Q: The target is a DUF3630 domain-containing protein from Pseudomonas, possibly just one domain of it: MKQLEFEKVGDINSFFPYLCVYFKGESEPFMDVGISEKGVIEFTFYPSKKNVVLSISQWEELSARAQVFLMAELRNKEFE

The starting binder is a nanobody, numbered sequentially along its chain: EVQLVESGGGLVQAGGSLRLSCVASGINIKDDFLAWYRQPPGNERDWVATIDDDLIFYADSVKGRFTVSRDNAKNTLYLQMNSLEPEDTATYYCWDDAYDIWGQGTLVTVSS

Where do they meet?

A: Mainly along a helical stretch of the target, from Ser57 to Arg75. The nanobody's framework lies against target Ser57, Glu60 and Glu61, while its CDR loops cover the hydrophobic Ala64, Val68 and Met71 and pair aspartates with Arg65 and Arg75. All structures and effects on binding here are computed estimates, not measurements. Each mutant is built on and compared with the reference, the best design so far.

Q: What does N28T/D100K do to the binder's affinity for the target?

A: Raises it, by prediction, so this mutant becomes the reference. Position 28 in CDR1 makes no lasting contact either way. In CDR3, Asp100 has none either, and the new lysine sits near the target's Arg65, a like charge. These contacts don't explain the gain.

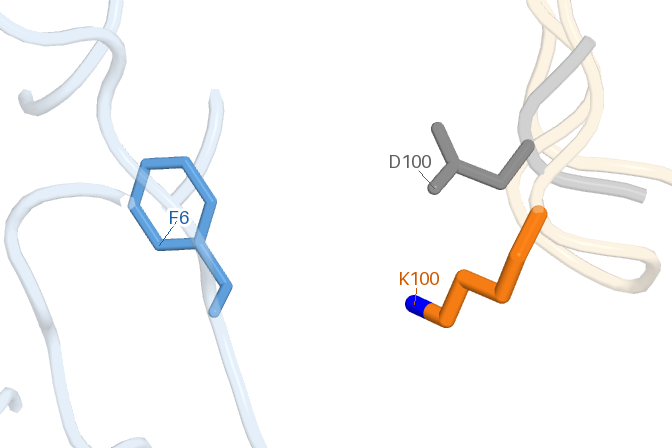
D100K near target Phe6, with the old side chain gray, the new one orange and the target's residues blue. Dashes in these pictures mark polar contacts in a single prediction; some don't hold up in repeat predictions, and the text doesn't count them.

Q: What's the verdict on F33D/D54Y?

A: Unfavourable, with much weaker predicted binding. Phe33 in CDR1 rests against the target's Arg65 and Val68, whereas aspartate only grazes Val68. In CDR2, Tyr54 swaps a salt bridge to target Arg75 for simple packing. Lost hydrophobic cover is a plausible cause, but either substitution could contribute.

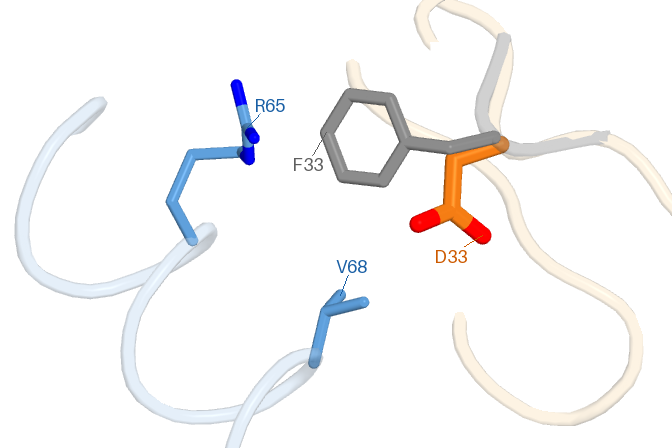
F33D with target Arg65 and Val68.

Q: What would you expect from D53N/L55H?

A: Expect roughly unchanged binding, so the reference stays. Asn53 gives up the salt bridge to the target's Arg75. His55 keeps leucine's contact with target Met71 but not Val68, and the binder's Phe57 now reaches Met71 too. This part of CDR2 seems to have some slack.

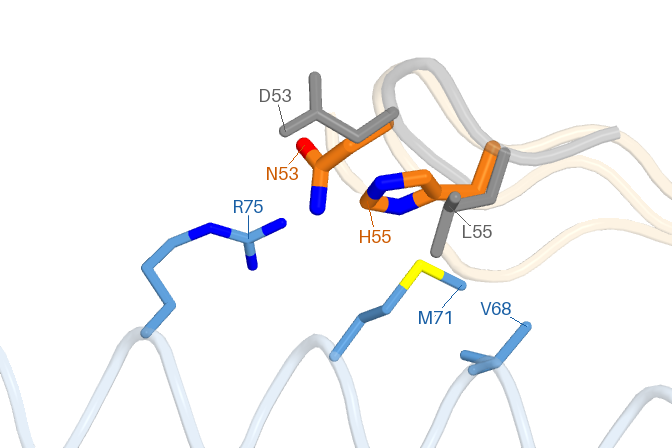
D53N/L55H with target Val68, Met71 and Arg75.

Q: What does F33Y do to affinity?

A: Raises it in the model, and Tyr33 is carried forward. Like phenylalanine, it lies against the target's Arg65 and Val68. An aromatic ring suits both valine and arginine's long side chain, and the hydroxyl may fit the polar surroundings better, though no new hydrogen bond appears.

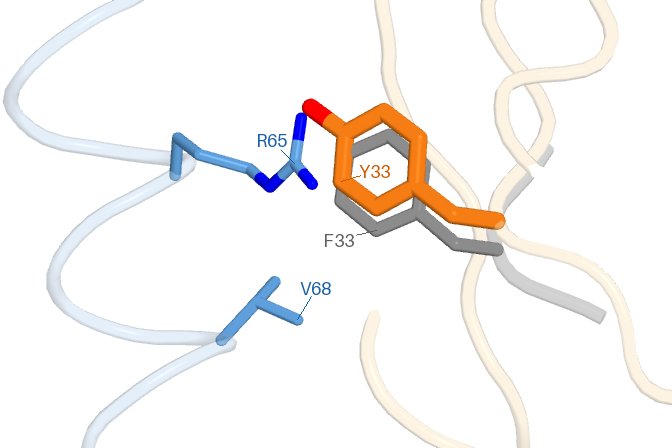
F33Y with target Arg65 and Val68.

Q: What's the verdict on Y33N/D97E?

A: Unfavourable: predicted binding weakens. Asn33 only brushes the target's Arg65 and Val68, which tyrosine covers. Glu97 in CDR3 keeps aspartate's salt bridge to Arg65 and adds some packing, so the missing ring is the likelier cause.

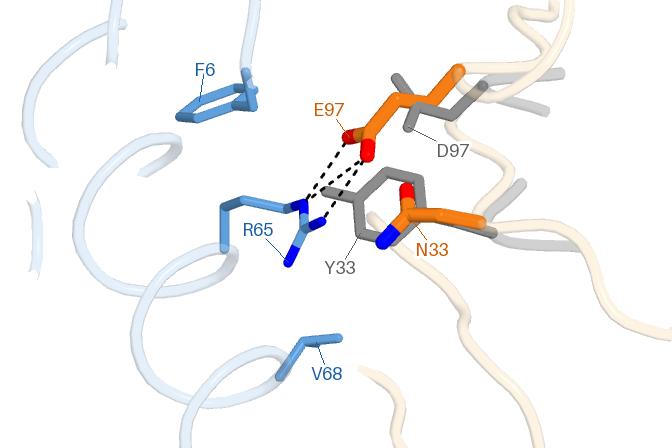
Y33N/D97E with target Phe6, Arg65 and Val68.

Q: What would you expect from F57L/K100D?

A: Expect much weaker binding. Phe57 in CDR2 spans the target's Ala64, Gln67 and Val68, while leucine reaches only the first two. Asp100 loses lysine's faint touch on target Phe6, and the salt bridge from binder Asp54 to Arg75 also goes. The two substitutions can't be separated here.

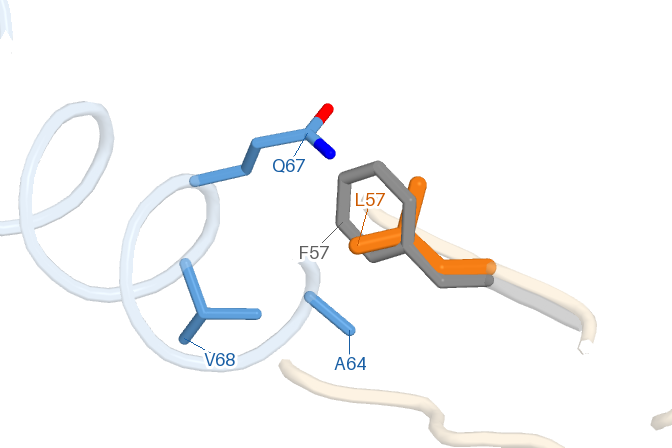
F57L with target Ala64, Gln67 and Val68.

Q: What does F57L/W95G do to affinity?

A: Lowers it sharply, by prediction. Leu57 again misses the target's Val68, and Asp54 again loses its salt bridge, although binder Lys100 gains a hydrogen bond to the backbone of target Phe6. Trp95 in CDR3 only skims target Gln3, and glycine loses even that, but the tryptophan may also support the nanobody's own structure. F57L is common to both drops, which implicates it without isolating it.

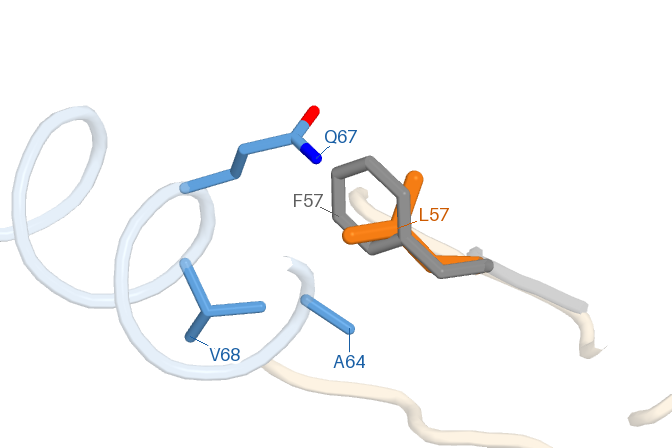
F57L with target Ala64, Gln67 and Val68.

Q: What's the verdict on D52G/D54S?

A: Unfavourable, with far weaker computed binding. In CDR2, Gly52 loses aspartate's contact with the target's Val68, and Ser54 loses the salt bridge to Arg75. The binder also shifts, taking its Asp46 off target Ser57 and its Leu55 off Val68. Trimming both side chains may leave the loop poorly anchored.

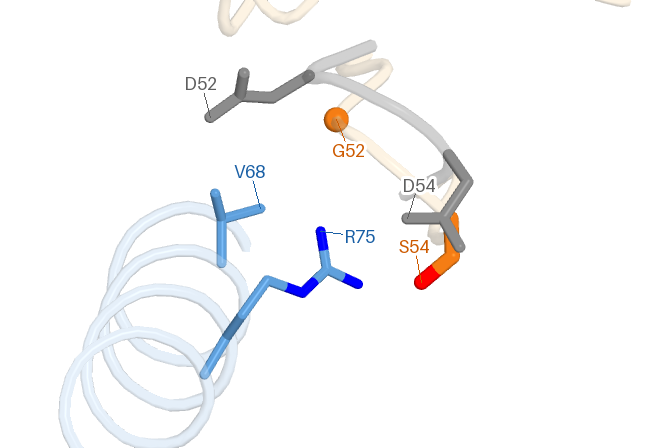
D52G/D54S with target Val68 and Arg75.

Q: What would you expect from Y33A/T50G?

A: Expect far weaker binding. The model can't place this mutant reliably, so its contacts are unknown. It lacks Tyr33's ring over the target's Arg65 and Val68, as well as the light touch on Val68 from Thr50 in CDR2, so uncovering that patch is a reasonable suspicion.

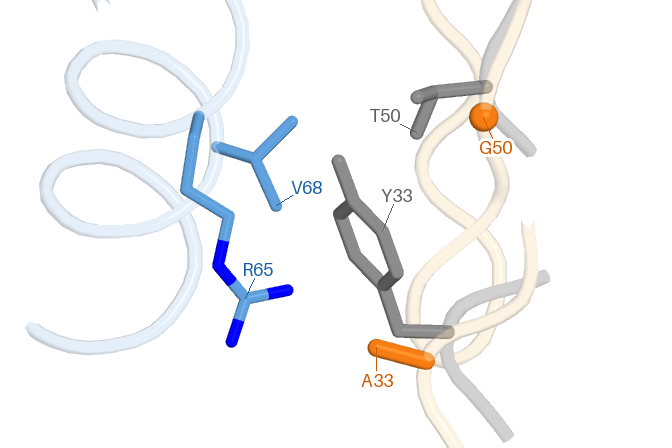
Y33A/T50G with target Arg65 and Val68.

Q: What does D97E alone do to affinity?

A: Nothing meaningful; predicted affinity holds steady, and Asp97 stays. Both acids form the salt bridge to the target's Arg65, so the extra length seems immaterial. This points to Y33N as the source of the loss in Y33N/D97E.

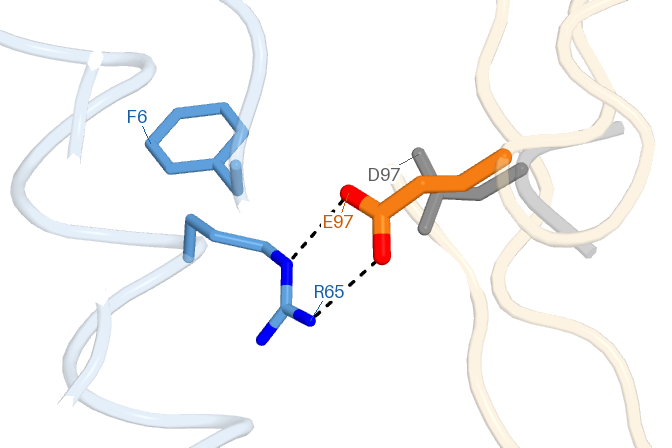
D97E with target Phe6 and Arg65.

Q: What's the verdict on L55G/F57Y?

A: Unfavourable, with a large predicted loss. Tyr57 keeps phenylalanine's contacts with the target's Ala64, Gln67 and Val68. Gly55 gives up leucine's hold on Val68 and Met71, though binder Asp54 now meets Met71. Removing that side chain, and perhaps loosening the loop, looks the likelier cause, but the added hydroxyl isn't cleared.

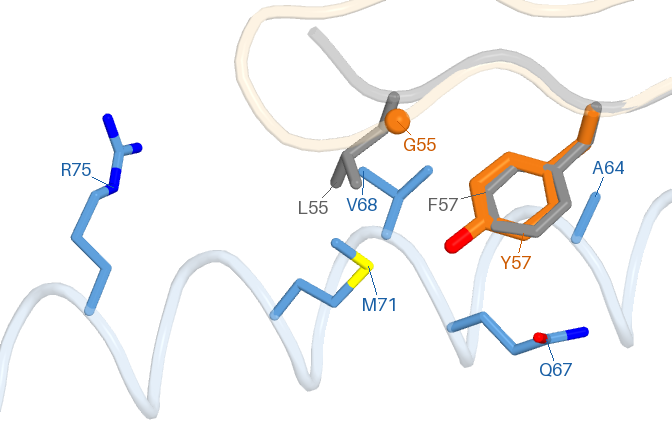
L55G/F57Y with target Ala64, Gln67, Val68, Met71 and Arg75.

Q: What would you expect from D52Y/A59L?

A: Expect stronger binding, probably, and both substitutions join the reference. Tyr52 keeps aspartate's contact with the target's Val68 and extends to Ala72. At the end of CDR2, Leu59 nestles against target Ser57 and Glu60, where alanine hardly reaches Glu60. The binder's Asp46 loses its contact with Ser57, and Trp47 its backbone hydrogen bond there. Added nonpolar contact presumably outweighs this, though neither substitution can take sole credit.

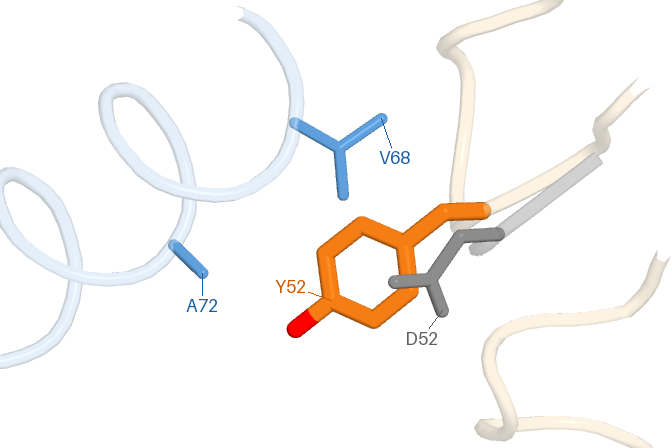
D52Y with target Val68 and Ala72.

Q: What does L59H do to affinity?

A: Lowers it greatly in the model. Histidine stays against the target's Ser57 and even hydrogen-bonds to it, but loses leucine's contact with Glu60. A flat, polar ring may fit this spot poorly, and a new hydrogen bond need not repay the cost of burying it.

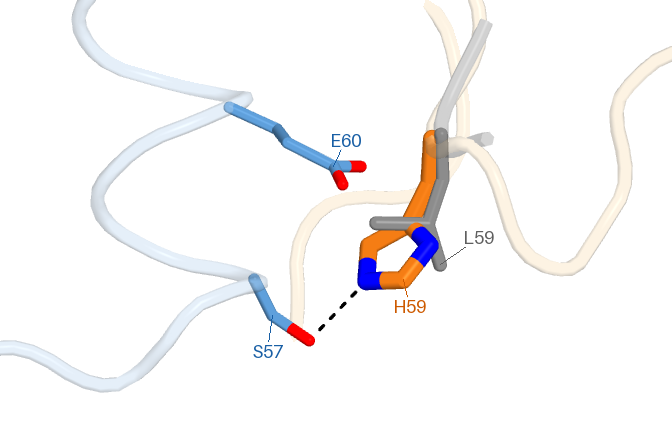
L59H with target Ser57 and Glu60.

Q: What's the verdict on L55T?

A: Neutral. Predicted binding is about the same, so Leu55 stays. Threonine keeps the target's Met71 and lets go of Val68, much as histidine does, while binder Tyr52 now also touches Met71. Asp54 loses its salt bridge to target Arg75 without evident cost. Reaching Met71 may be enough for position 55.

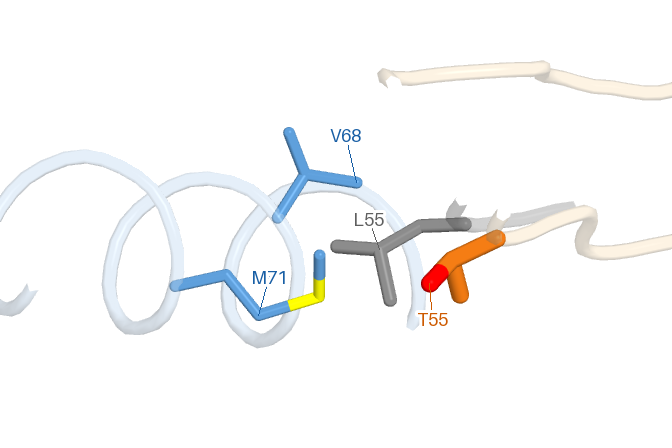
L55T with target Val68 and Met71.

Q: What would you expect from D53Y?

A: Expect roughly unchanged binding. Tyrosine leans on the target's Arg75 in place of aspartate's salt bridge. The binder's Asp54 loses its bridge as well, and Leu59 slips off target Glu60. Ring contact may compensate, or these charge pairs may simply contribute little.

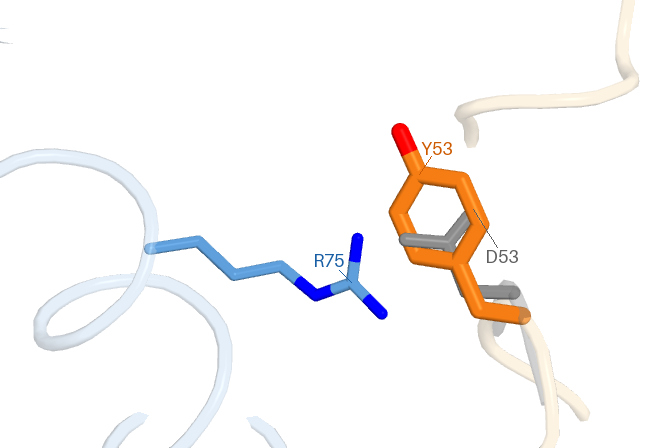
D53Y with target Arg75.

Q: What does K30S/D53E do to affinity?

A: Nothing meaningful by prediction, so neither substitution is kept. Position 30 in CDR1 has no settled contact as lysine or serine. Glu53 preserves the salt bridge to the target's Arg75 and adds packing, to no apparent benefit.

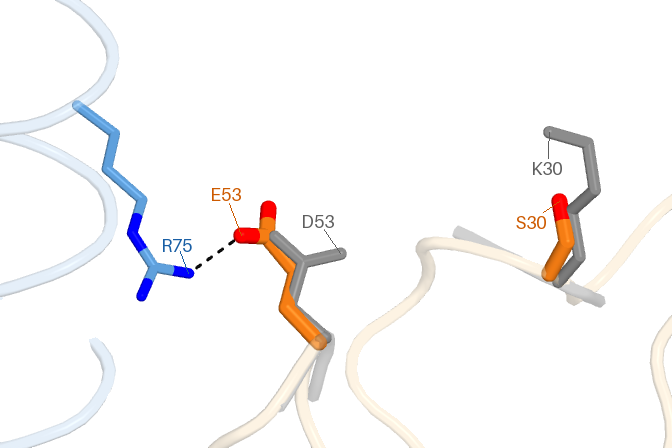
K30S/D53E with target Arg75.

Q: What's the verdict on F57S/Y58R?

A: Unfavourable, with much weaker modelled binding. Ser57 in the binder retains only a glancing contact with target Ala64, leaving Gln67 and Val68. Its neighbour at 58 just brushes target Glu60 as either tyrosine or arginine. Binder Tyr52 gains contact with Met71, and Asp54 loses its bridge to Arg75. The lost ring at 57 is the most plausible cause, though it isn't isolated.

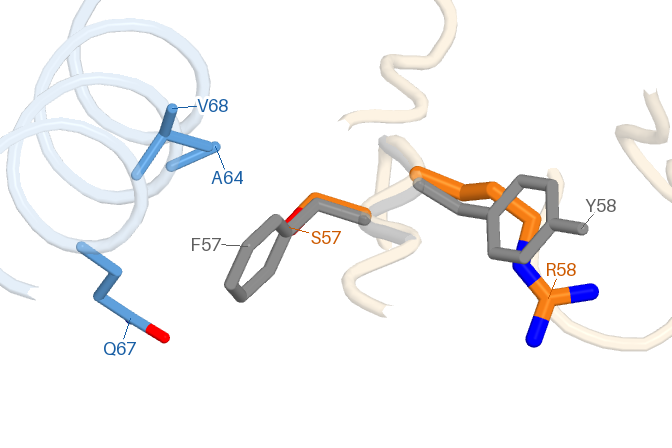
F57S/Y58R with target Ala64, Gln67 and Val68.

Q: Which design comes out best overall?

A: The one carrying N28T/F33Y/D52Y/A59L/D100K. It is predicted to bind far better than the start, with a confidently modelled interface. Its sequence is: EVQLVESGGGLVQAGGSLRLSCVASGITIKDDYLAWYRQPPGNERDWVATIYDDLIFYLDSVKGRFTVSRDNAKNTLYLQMNSLEPEDTATYYCWDDAYKIWGQGTLVTVSS

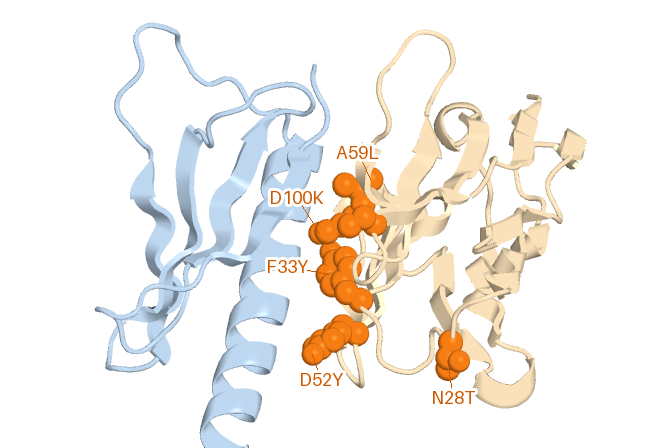
The whole final complex, with the target pale blue, the binder pale orange and the side chains that differ from the start as orange spheres.

Q: What does this target want from a binder?

A: The predictions favour broad cover of the helical surface around its Val68. On the binder, that means an aromatic ring at 33, preferably tyrosine, over target Arg65 and Val68, and phenylalanine at 57 across Ala64, Gln67 and Val68, though 57 is only ever varied alongside another position. Tyr52 and Leu59 are favoured as a pair, extending the cover to target Ala72 and Ser57. Position 55 seems to need a side chain that reaches Met71, and leucine, threonine and histidine all appear to serve.

Around that centre, either acid at binder position 97 pairs with target Arg65, and in the final model Lys100 hydrogen-bonds to the backbone of target Phe6. Framework Tyr37, Trp47 and Asp60 engage target Glu60, Glu61 and Ala64, while Glu44 and Trp102 meet its Met1 and Gln3, but none of these is varied. The salt bridges to Arg75 look negotiable, and position 53 is especially tolerant.

The predictions argue against small side chains at 33, histidine at 59 and, less certainly, anything smaller than phenylalanine at 57. Every mutant that puts glycine at 50, 52, 55 or 95 also fares much worse, though each carries a second substitution.